Mutating a minibinder against a NUDIX domain-containing protein

The target is a NUDIX domain-containing protein from Acetobacteraceae.

Target sequence: MAGRVLRKSGQQFAAVPLAQQGDQVWIMLLTSRGTGRWVLPKGWAEQDLTGPEVAAKEAFEEAGLMGEVQPDSLGTYCYLKEMPQAQAVPCQVEVFAMWVDQQLDDWPERAQRVRQWFPLSEAATKVQEDDLRLLLESLAKQGRLQRPST

Starting binder sequence: QEESLSSLRRRFRKELKHFRKFIRKFRRRVGDDADFGEALRRNALYRSYRQFLKDLRRKIRKAKKKEKKQ

In silico complex, binder last:
């Protein structure tokens, strides 16, 4: 049937939630709702929202985080999103640094998610998607992620 | 497992403080002559947080009705 819109493939935006404690940078990951795998807070592109705006919204809704999302992209990764009937659709995720100002005790998806801080140097060992692992390894290189001077 | 009225009220007050802090920070970032109210209403984080507070208030009202019937 003409007019059946294939909804998308596959632009999402994510926050990379960061905190600095002494000389160490920490990243927050959260469990995905379906498989329980460690992922970044992320969501689909939306008309009228920029990538950083989607990232900020999803960090609040999924992980209970407030902070300033940086406008410059840190890069992208791809993964295969499982769909009904065993189809997989490639999704690109563009990621943005978010230096966390507040960690809320209550948030929309609190009952559905586990959130946890990890040292950035360990984050790649926690995730299962290959391109996300590579991205996290890249971000962990010394000096790449620095809290901006204000 | 239903949360008590006093617990719900405590959560709401706490989150309302966080929300007001967000609004103050947002006001600082919006420049002069920008329509602050419009900028705020268009902000996706503001809308999501506002909805979350509305949902908490709804839970409080439901808990109040349940206590009156008991």
């Amino acid at each position: 049937m003409a007019g059946r819109v294939l909804r998308k493939s596959g632009q999402q935006f994510a926050a990379v939630p960061l905190a600095q404690q002494g000389d160490q940078v920490w990243i927050m990951l959260l469990t995905s709702r379906g498989t329980g795998r460690w992922v970044l807070p992320k969501g689909w592109a939306e008309q009228d929202l920029t990538g950083p705006e989607v990232a900020a919204k999803e960090a609040f809704e999924e992980a209970g985080l407030m902070g300033e999302v940086q406008p410059d992209s840190l890069g992208t990764y791809c993964y295969l999103k499982e769909m009904p009937q065993a189809q997989a659709v490639p999704c690109q995720v563009e990621v943005f640094a978010m230096w966390v100002d507040q960690q809320l005790d209550d948030w929309p998806e609190r009952a559905q998610r586990v959130r946890q801080w990890f040292p950035l140097s360990e984050a790649a060992t926690k995730v299962q998607e290959d391109d996300l692992r590579l991205l996290l390894e890249s971000l962990a290189k010394q000096g790449r992620l620095q809290r901006p001077s204000t | 497992q239903e949360e008590s009225l006093s617990s719900l009220r405590r959560r709401f007050r706490k989150e309302l403080k966080h929300f007001r802090k967000f609004i103050r920070k947002f006001r600082r970032r919006v420049g002069d002559d920008a329509d602050f109210g419009e900028a705020l209403r268009r902000n996706a984080l503001y809308r999501s947080y506002r909805q979350f507070l509305k949902d908490l208030r709804r839970k409080i009202r439901k808990a109040k009705k349940k206590e009156k019937k008991q």

Every structure and every effect on binding described here comes from computation, not from experiment.

1. The starting binder is the first working design. It has no reliably predicted position on the target, so K62, in its third helix, has no assignable contacts. What does the charge reversal K62E do?

Result: The variant ranks about the same and is set aside. Its placement remains uncertain.

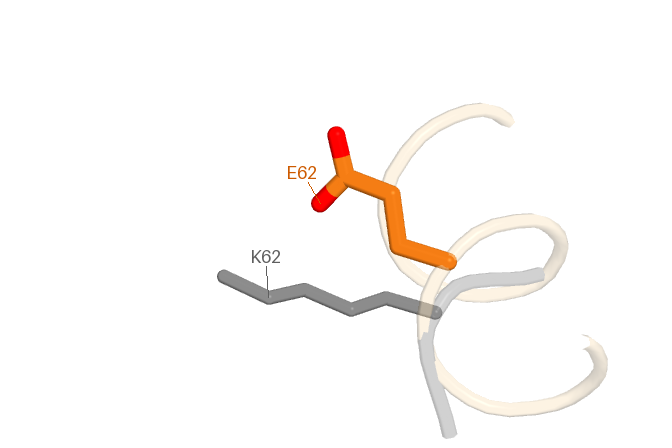
Binder mutation K62E, with the old side chain gray and the new one orange; target residues, blue in close-ups, are too distant to appear here. Here and below, any dashes link polar atoms that lie close in one sampled model; the text follows the consensus of the predictions, so the two can differ.

2. Binder F52, also in helix 3, likewise has no defined partners. How does F52V, which trades an aromatic ring for a small branched side chain, compare?

Result: It scores below the working design, so F52 stays. Without a dependable complex, contacts cannot explain the drop.

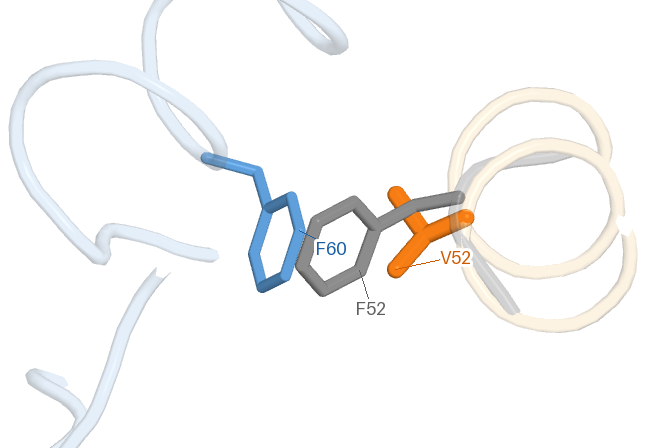
F52V beside target F60, with the old binder laid onto the new pose.

3. Binder K21 lies in helix 1, its contacts unknown. Does making it hydrophobic with K21L matter?

Result: Predicted binding is essentially unchanged, and the binder still finds no clear position. Lysine stays.

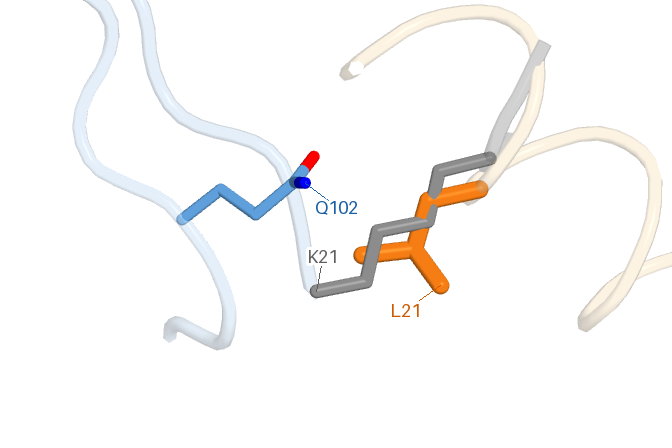
K21L with target Q102.

4. Binder S48 is a small polar residue in helix 3, with no established contacts. What follows from lengthening it with S48M?

Result: The mutation is predicted to impair binding and is dropped. The model is too uncertain to show why.

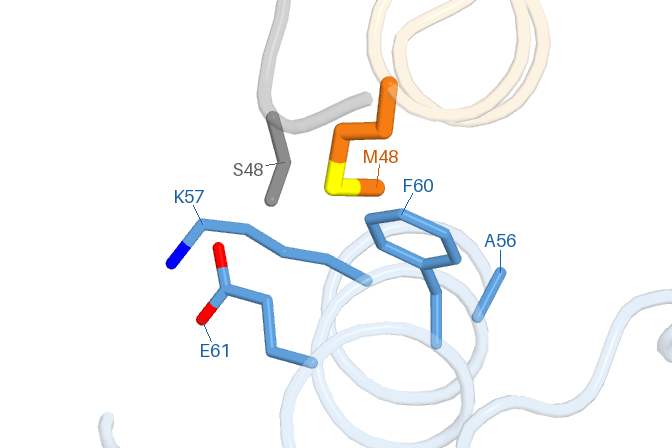
S48M with target A56, K57, F60 and E61.

5. F52Y keeps the ring of binder F52, whose partners are still undefined, and adds a hydroxyl. How does it fare?

Result: It underperforms in silico, again with no trustworthy complex to interpret. The starting sequence remains the working design.

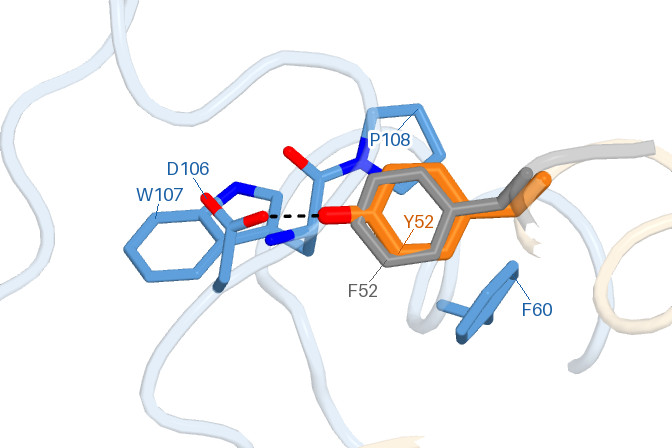
F52Y with target F60, D106, W107 and P108.

6. Binder H18 and K25, both in helix 1, have no assignable contacts either. What does H18D/K25I do?

Result: The pair ranks better and becomes the working design, now with a well-defined position on the target. Binder D18 rests against target L104 and makes a backbone hydrogen bond to Q102, while binder I25 grazes target D101 and Q102. Lowering the positive charge of a very basic helix may help it settle, but neither mutation can be credited alone.

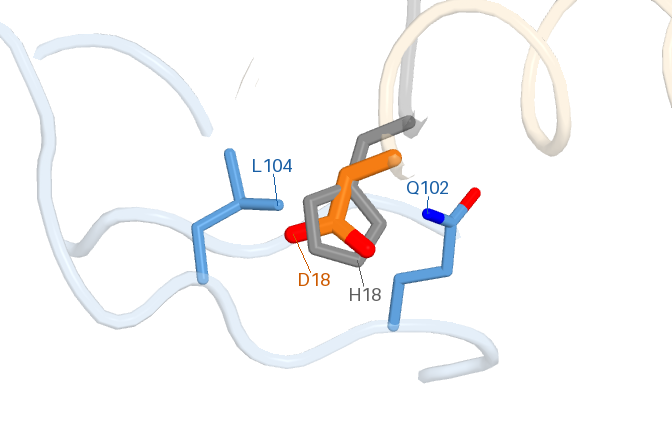
H18D with target Q102 and L104.

7. Binder E15, in helix 1, lies against target D106 and hydrogen-bonds to its backbone, placing the two carboxylates close together. What is the effect of E15S?

Result: The variant ranks far better and is carried forward. Serine only brushes D106. Relief of repulsion at this acidic loop probably outweighs the lost hydrogen bond. A close approach between the positive charges of binder R29 and target R147 also disappears, which may contribute.

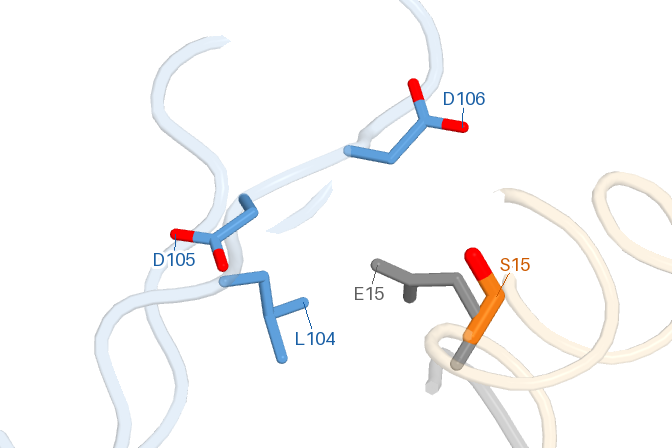
E15S with target L104, D105 and D106.

8. Binder S48 now touches F60 and E61 in a target helix and hydrogen-bonds to E61. How does S48Y compare?

Result: It scores below the working design and is discarded. Tyrosine meets target K57 and F60 but gives up E61. Binder A44 loses target L49, and binder L45 loses F60. Like charges also approach: binder D18 nears target D105, and binder R29 nears target R147. The bulky ring seems to shift the binder unfavorably.

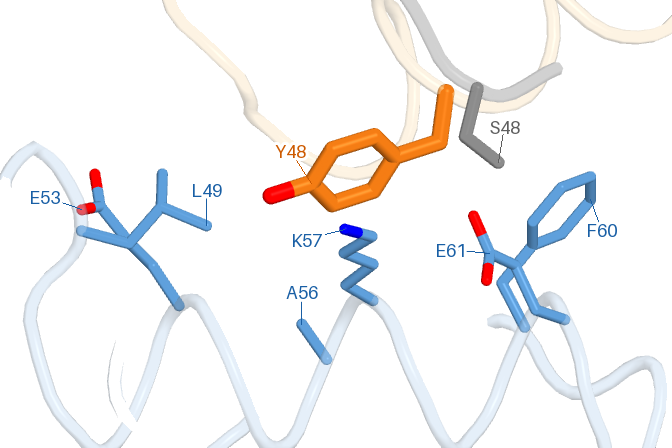
S48Y with target L49, E53, A56, K57, F60 and E61.

9. Binder L45, in helix 3, sits against target F60 and M66. What happens with the longer, unbranched side chain of L45M?

Result: The mutation is predicted to improve binding and joins the working design. Methionine leaves target F60, keeps M66 and reaches A56, G67 and M98, while binder A44 moves from target L49 to E53. A flexible hydrophobic chain probably fits better between the target's helix and strands.

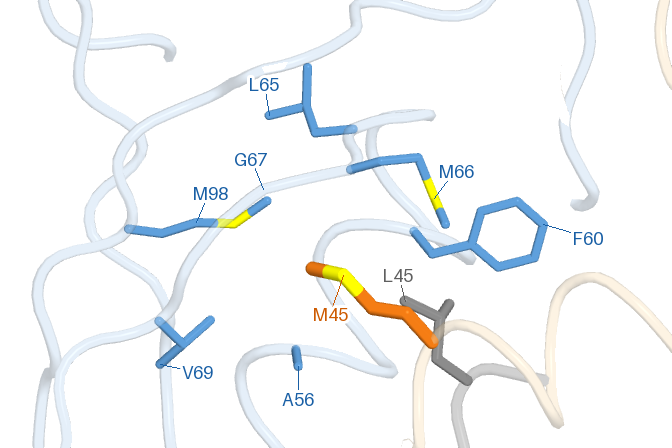
L45M with target A56, F60, M66, G67, M98 and their neighbors.

10. Binder Y49, one turn along helix 3, contacts the hydrophobic target residues F60, M66 and L104. What does Y49R do?

Result: The variant ranks far worse, and its position on the target can no longer be predicted reliably. Burying a charge against this nonpolar patch is the likely cost. Y49 stays.

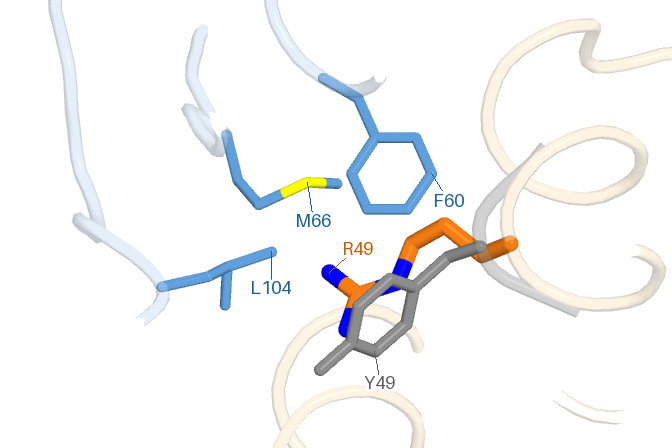
Y49R with target F60, M66 and L104.

11. Binder A44, in helix 3, touches target E53. Does the larger side chain of A44M make a difference?

Result: It scores about level with the working design and is not kept. Methionine adds contacts with target L49, A56 and K57, but binder S48 loses its hydrogen bond to target E61. These changes may cancel, or may each matter little.

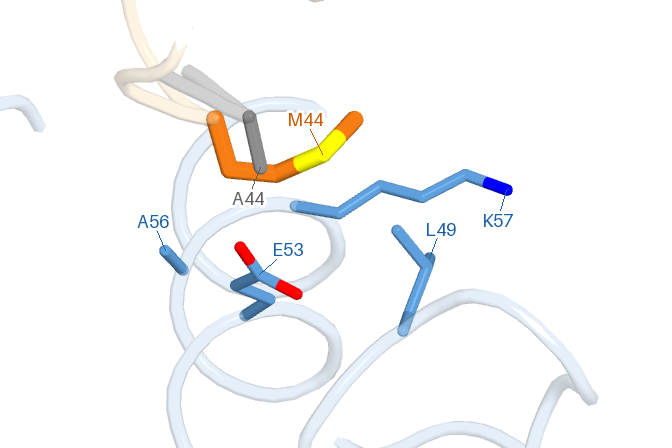
A44M with target L49, E53, A56 and K57.

12. Binder F22, in helix 1, leans on target M66 and makes a backbone hydrogen bond to Q102, while binder Y49 covers target F60, M66 and L104. How does F22W/Y49S fare?

Result: The ranking hardly moves, and the pair is not adopted. W22 keeps the old interactions and also touches and hydrogen-bonds to target D101. S49 retains only target F60, but binder F19 now contacts F60, M66 and L104. Binder I25 loses target Q102. F19 and W22 may compensate for the missing tyrosine, although the mutations' effects cannot be separated.

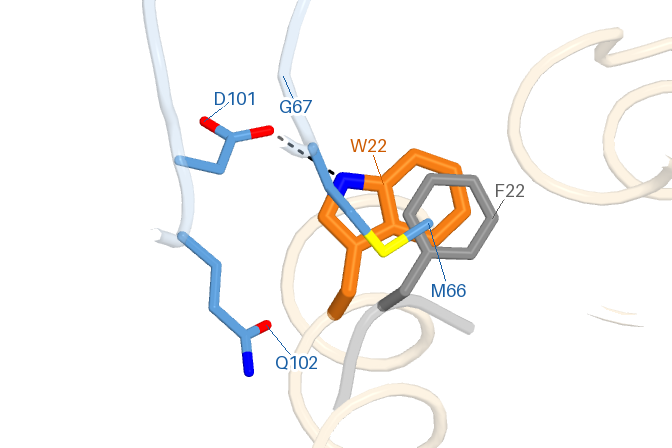
F22W with target M66, G67, D101 and Q102.

13. Binder Y49 still spans target F60, M66 and L104. What comes of the smaller, nonpolar side chain of Y49V?

Result: It underperforms in silico and is dropped. Valine holds target F60 and M66 but misses L104. Binder M45 also loses target G67 and M98, and binder I25 loses target Q102. Shortening this side chain appears to loosen the surrounding packing.

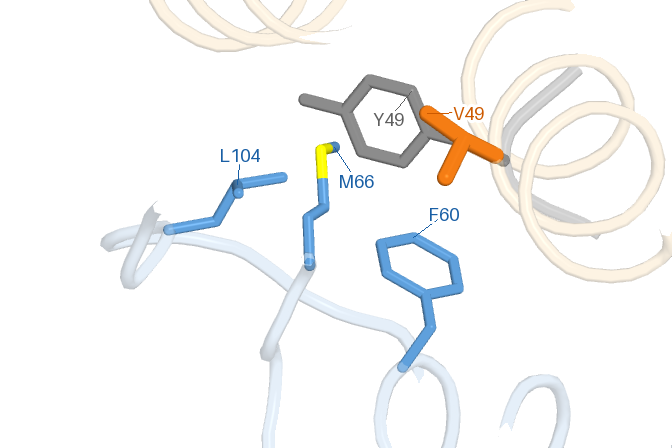
Y49V with target F60, M66 and L104.

14. Binder F52 now nestles against target F60 and the loop residues D106, W107 and P108. What does F52Y do in this setting?

Result: Predicted binding stays about the same, so F52 remains. Tyrosine keeps those contacts, and both it and binder S15 gain hydrogen bonds to target D106. Such bonds may only repay the cost of displacing water. The same mutation ranks worse in variant 5, so its effect depends on the surrounding design.

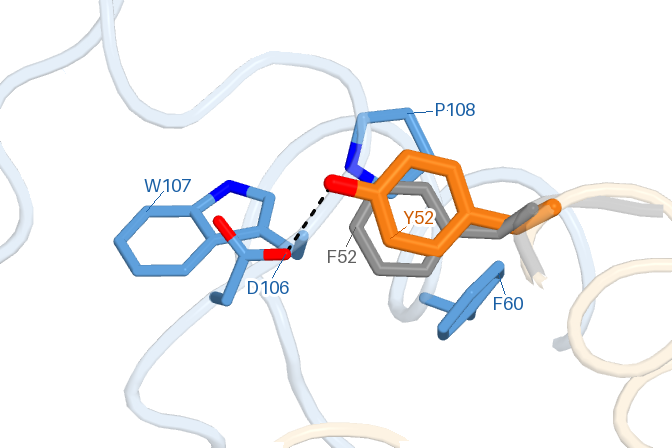
F52Y with target F60, D106, W107 and P108.

15. Binder S48 touches target F60 and hydrogen-bonds to E61, beside binder Y49 on target F60, M66 and L104. How does S48A/Y49H compare?

Result: It ranks alongside the working design and is not carried forward. Both new residues touch only target F60. The contacts do not explain why these losses are tolerated, but neither the serine hydroxyl nor tyrosine seems indispensable.

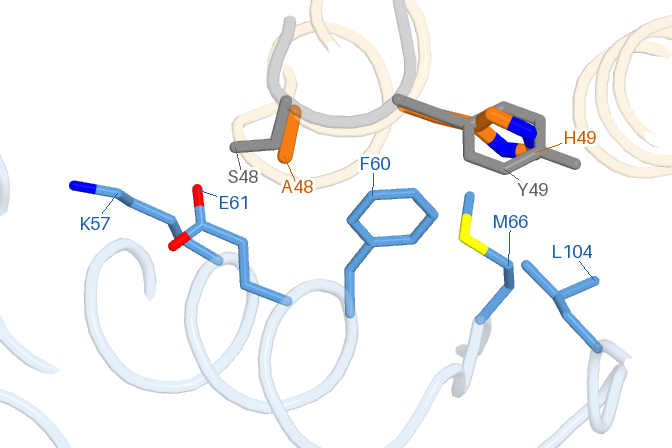
S48A/Y49H with target K57, F60, E61, M66 and L104.

16. Binder F22 has its ring on target M66 and a backbone hydrogen bond to Q102. What does the added hydroxyl of F22Y do?

Result: It is predicted to impair binding, and F22 stays. Tyrosine still touches M66, but the hydrogen bond is lost, perhaps because accommodating the hydroxyl displaces the backbone. Size alone is an unlikely cause, since tryptophan keeps that bond in variant 12.

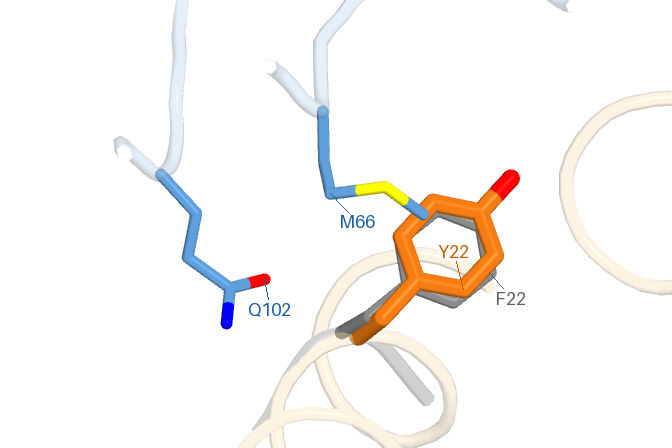
F22Y with target M66 and Q102.

17. Binder A44 contacts only target E53. What follows from a longer, polar side chain, A44Q?

Result: There is no appreciable change in rank, so alanine remains. Glutamine adds target A56 and K57, while binder M45 loses target G67 and binder S48 loses its bond to target E61. As with methionine, gains here may be offset nearby.

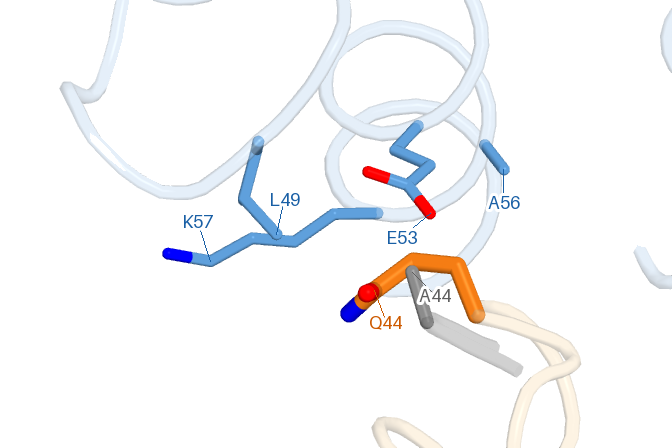
A44Q with target L49, E53, A56 and K57.

18. Binder K21 now lies against target Q102. How does K21L fare with this contact in place?

Result: The variant scores about the same and is set aside. Leucine also touches Q102, suggesting that this contact does not need a charge.

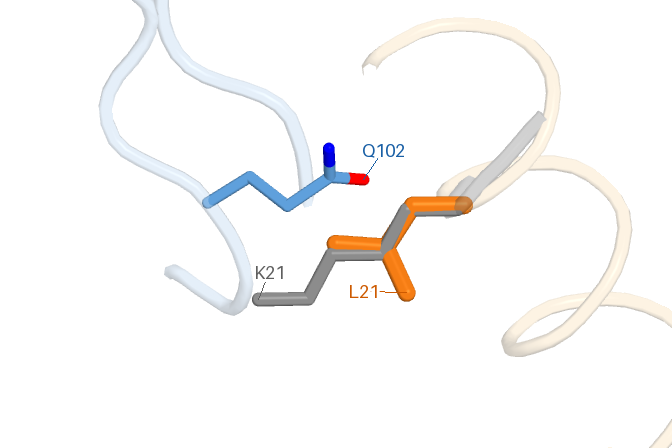
K21L with target Q102.

The best design overall is variant 9, which carries E15S/H18D/K25I/L45M, ranks far better than the start and has a confidently predicted interface.

Final binder sequence: QEESLSSLRRRFRKSLKDFRKFIRIFRRRVGDDADFGEALRRNAMYRSYRQFLKDLRRKIRKAKKKEKKQ

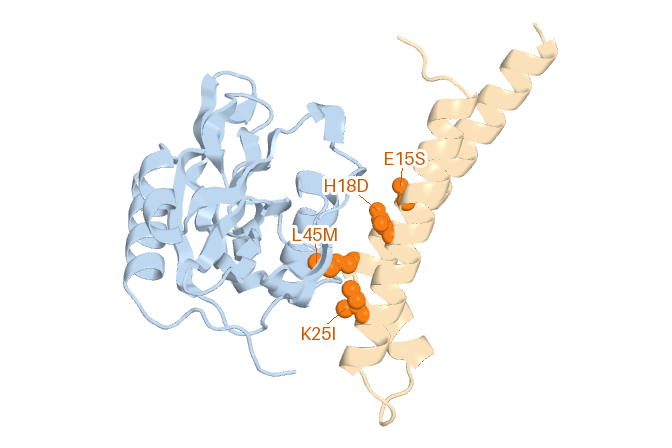
The final complex, with the target pale blue, the binder pale orange and the side chains changed from the start as orange spheres.

The predictions favor a binder whose helix 3 covers the target's hydrophobic surface around F60 and M66. Methionine suits binder position 45, reaching toward target M98, and an aromatic ring suits position 52, beside target W107 and P108. Tyrosine at binder position 49 spans target F60, M66 and L104, though histidine and serine are tolerated alongside other mutations. Binder position 48 is best kept small, and enlarging position 44 brings no predicted gain.

On helix 1, the models favor phenylalanine at 22, the D18/I25 pair against the target's D101–L104 stretch, and a small neutral residue at 15. Basic binder residues, untested by mutation, form modelled salt bridges: R11 with target D106, K14 with target D105, and R29 with target E68 and D101. The binder choices to avoid, by these predictions, are an acid at 15, bulk at 48, arginine or valine at 49, valine at 52 and tyrosine at 22.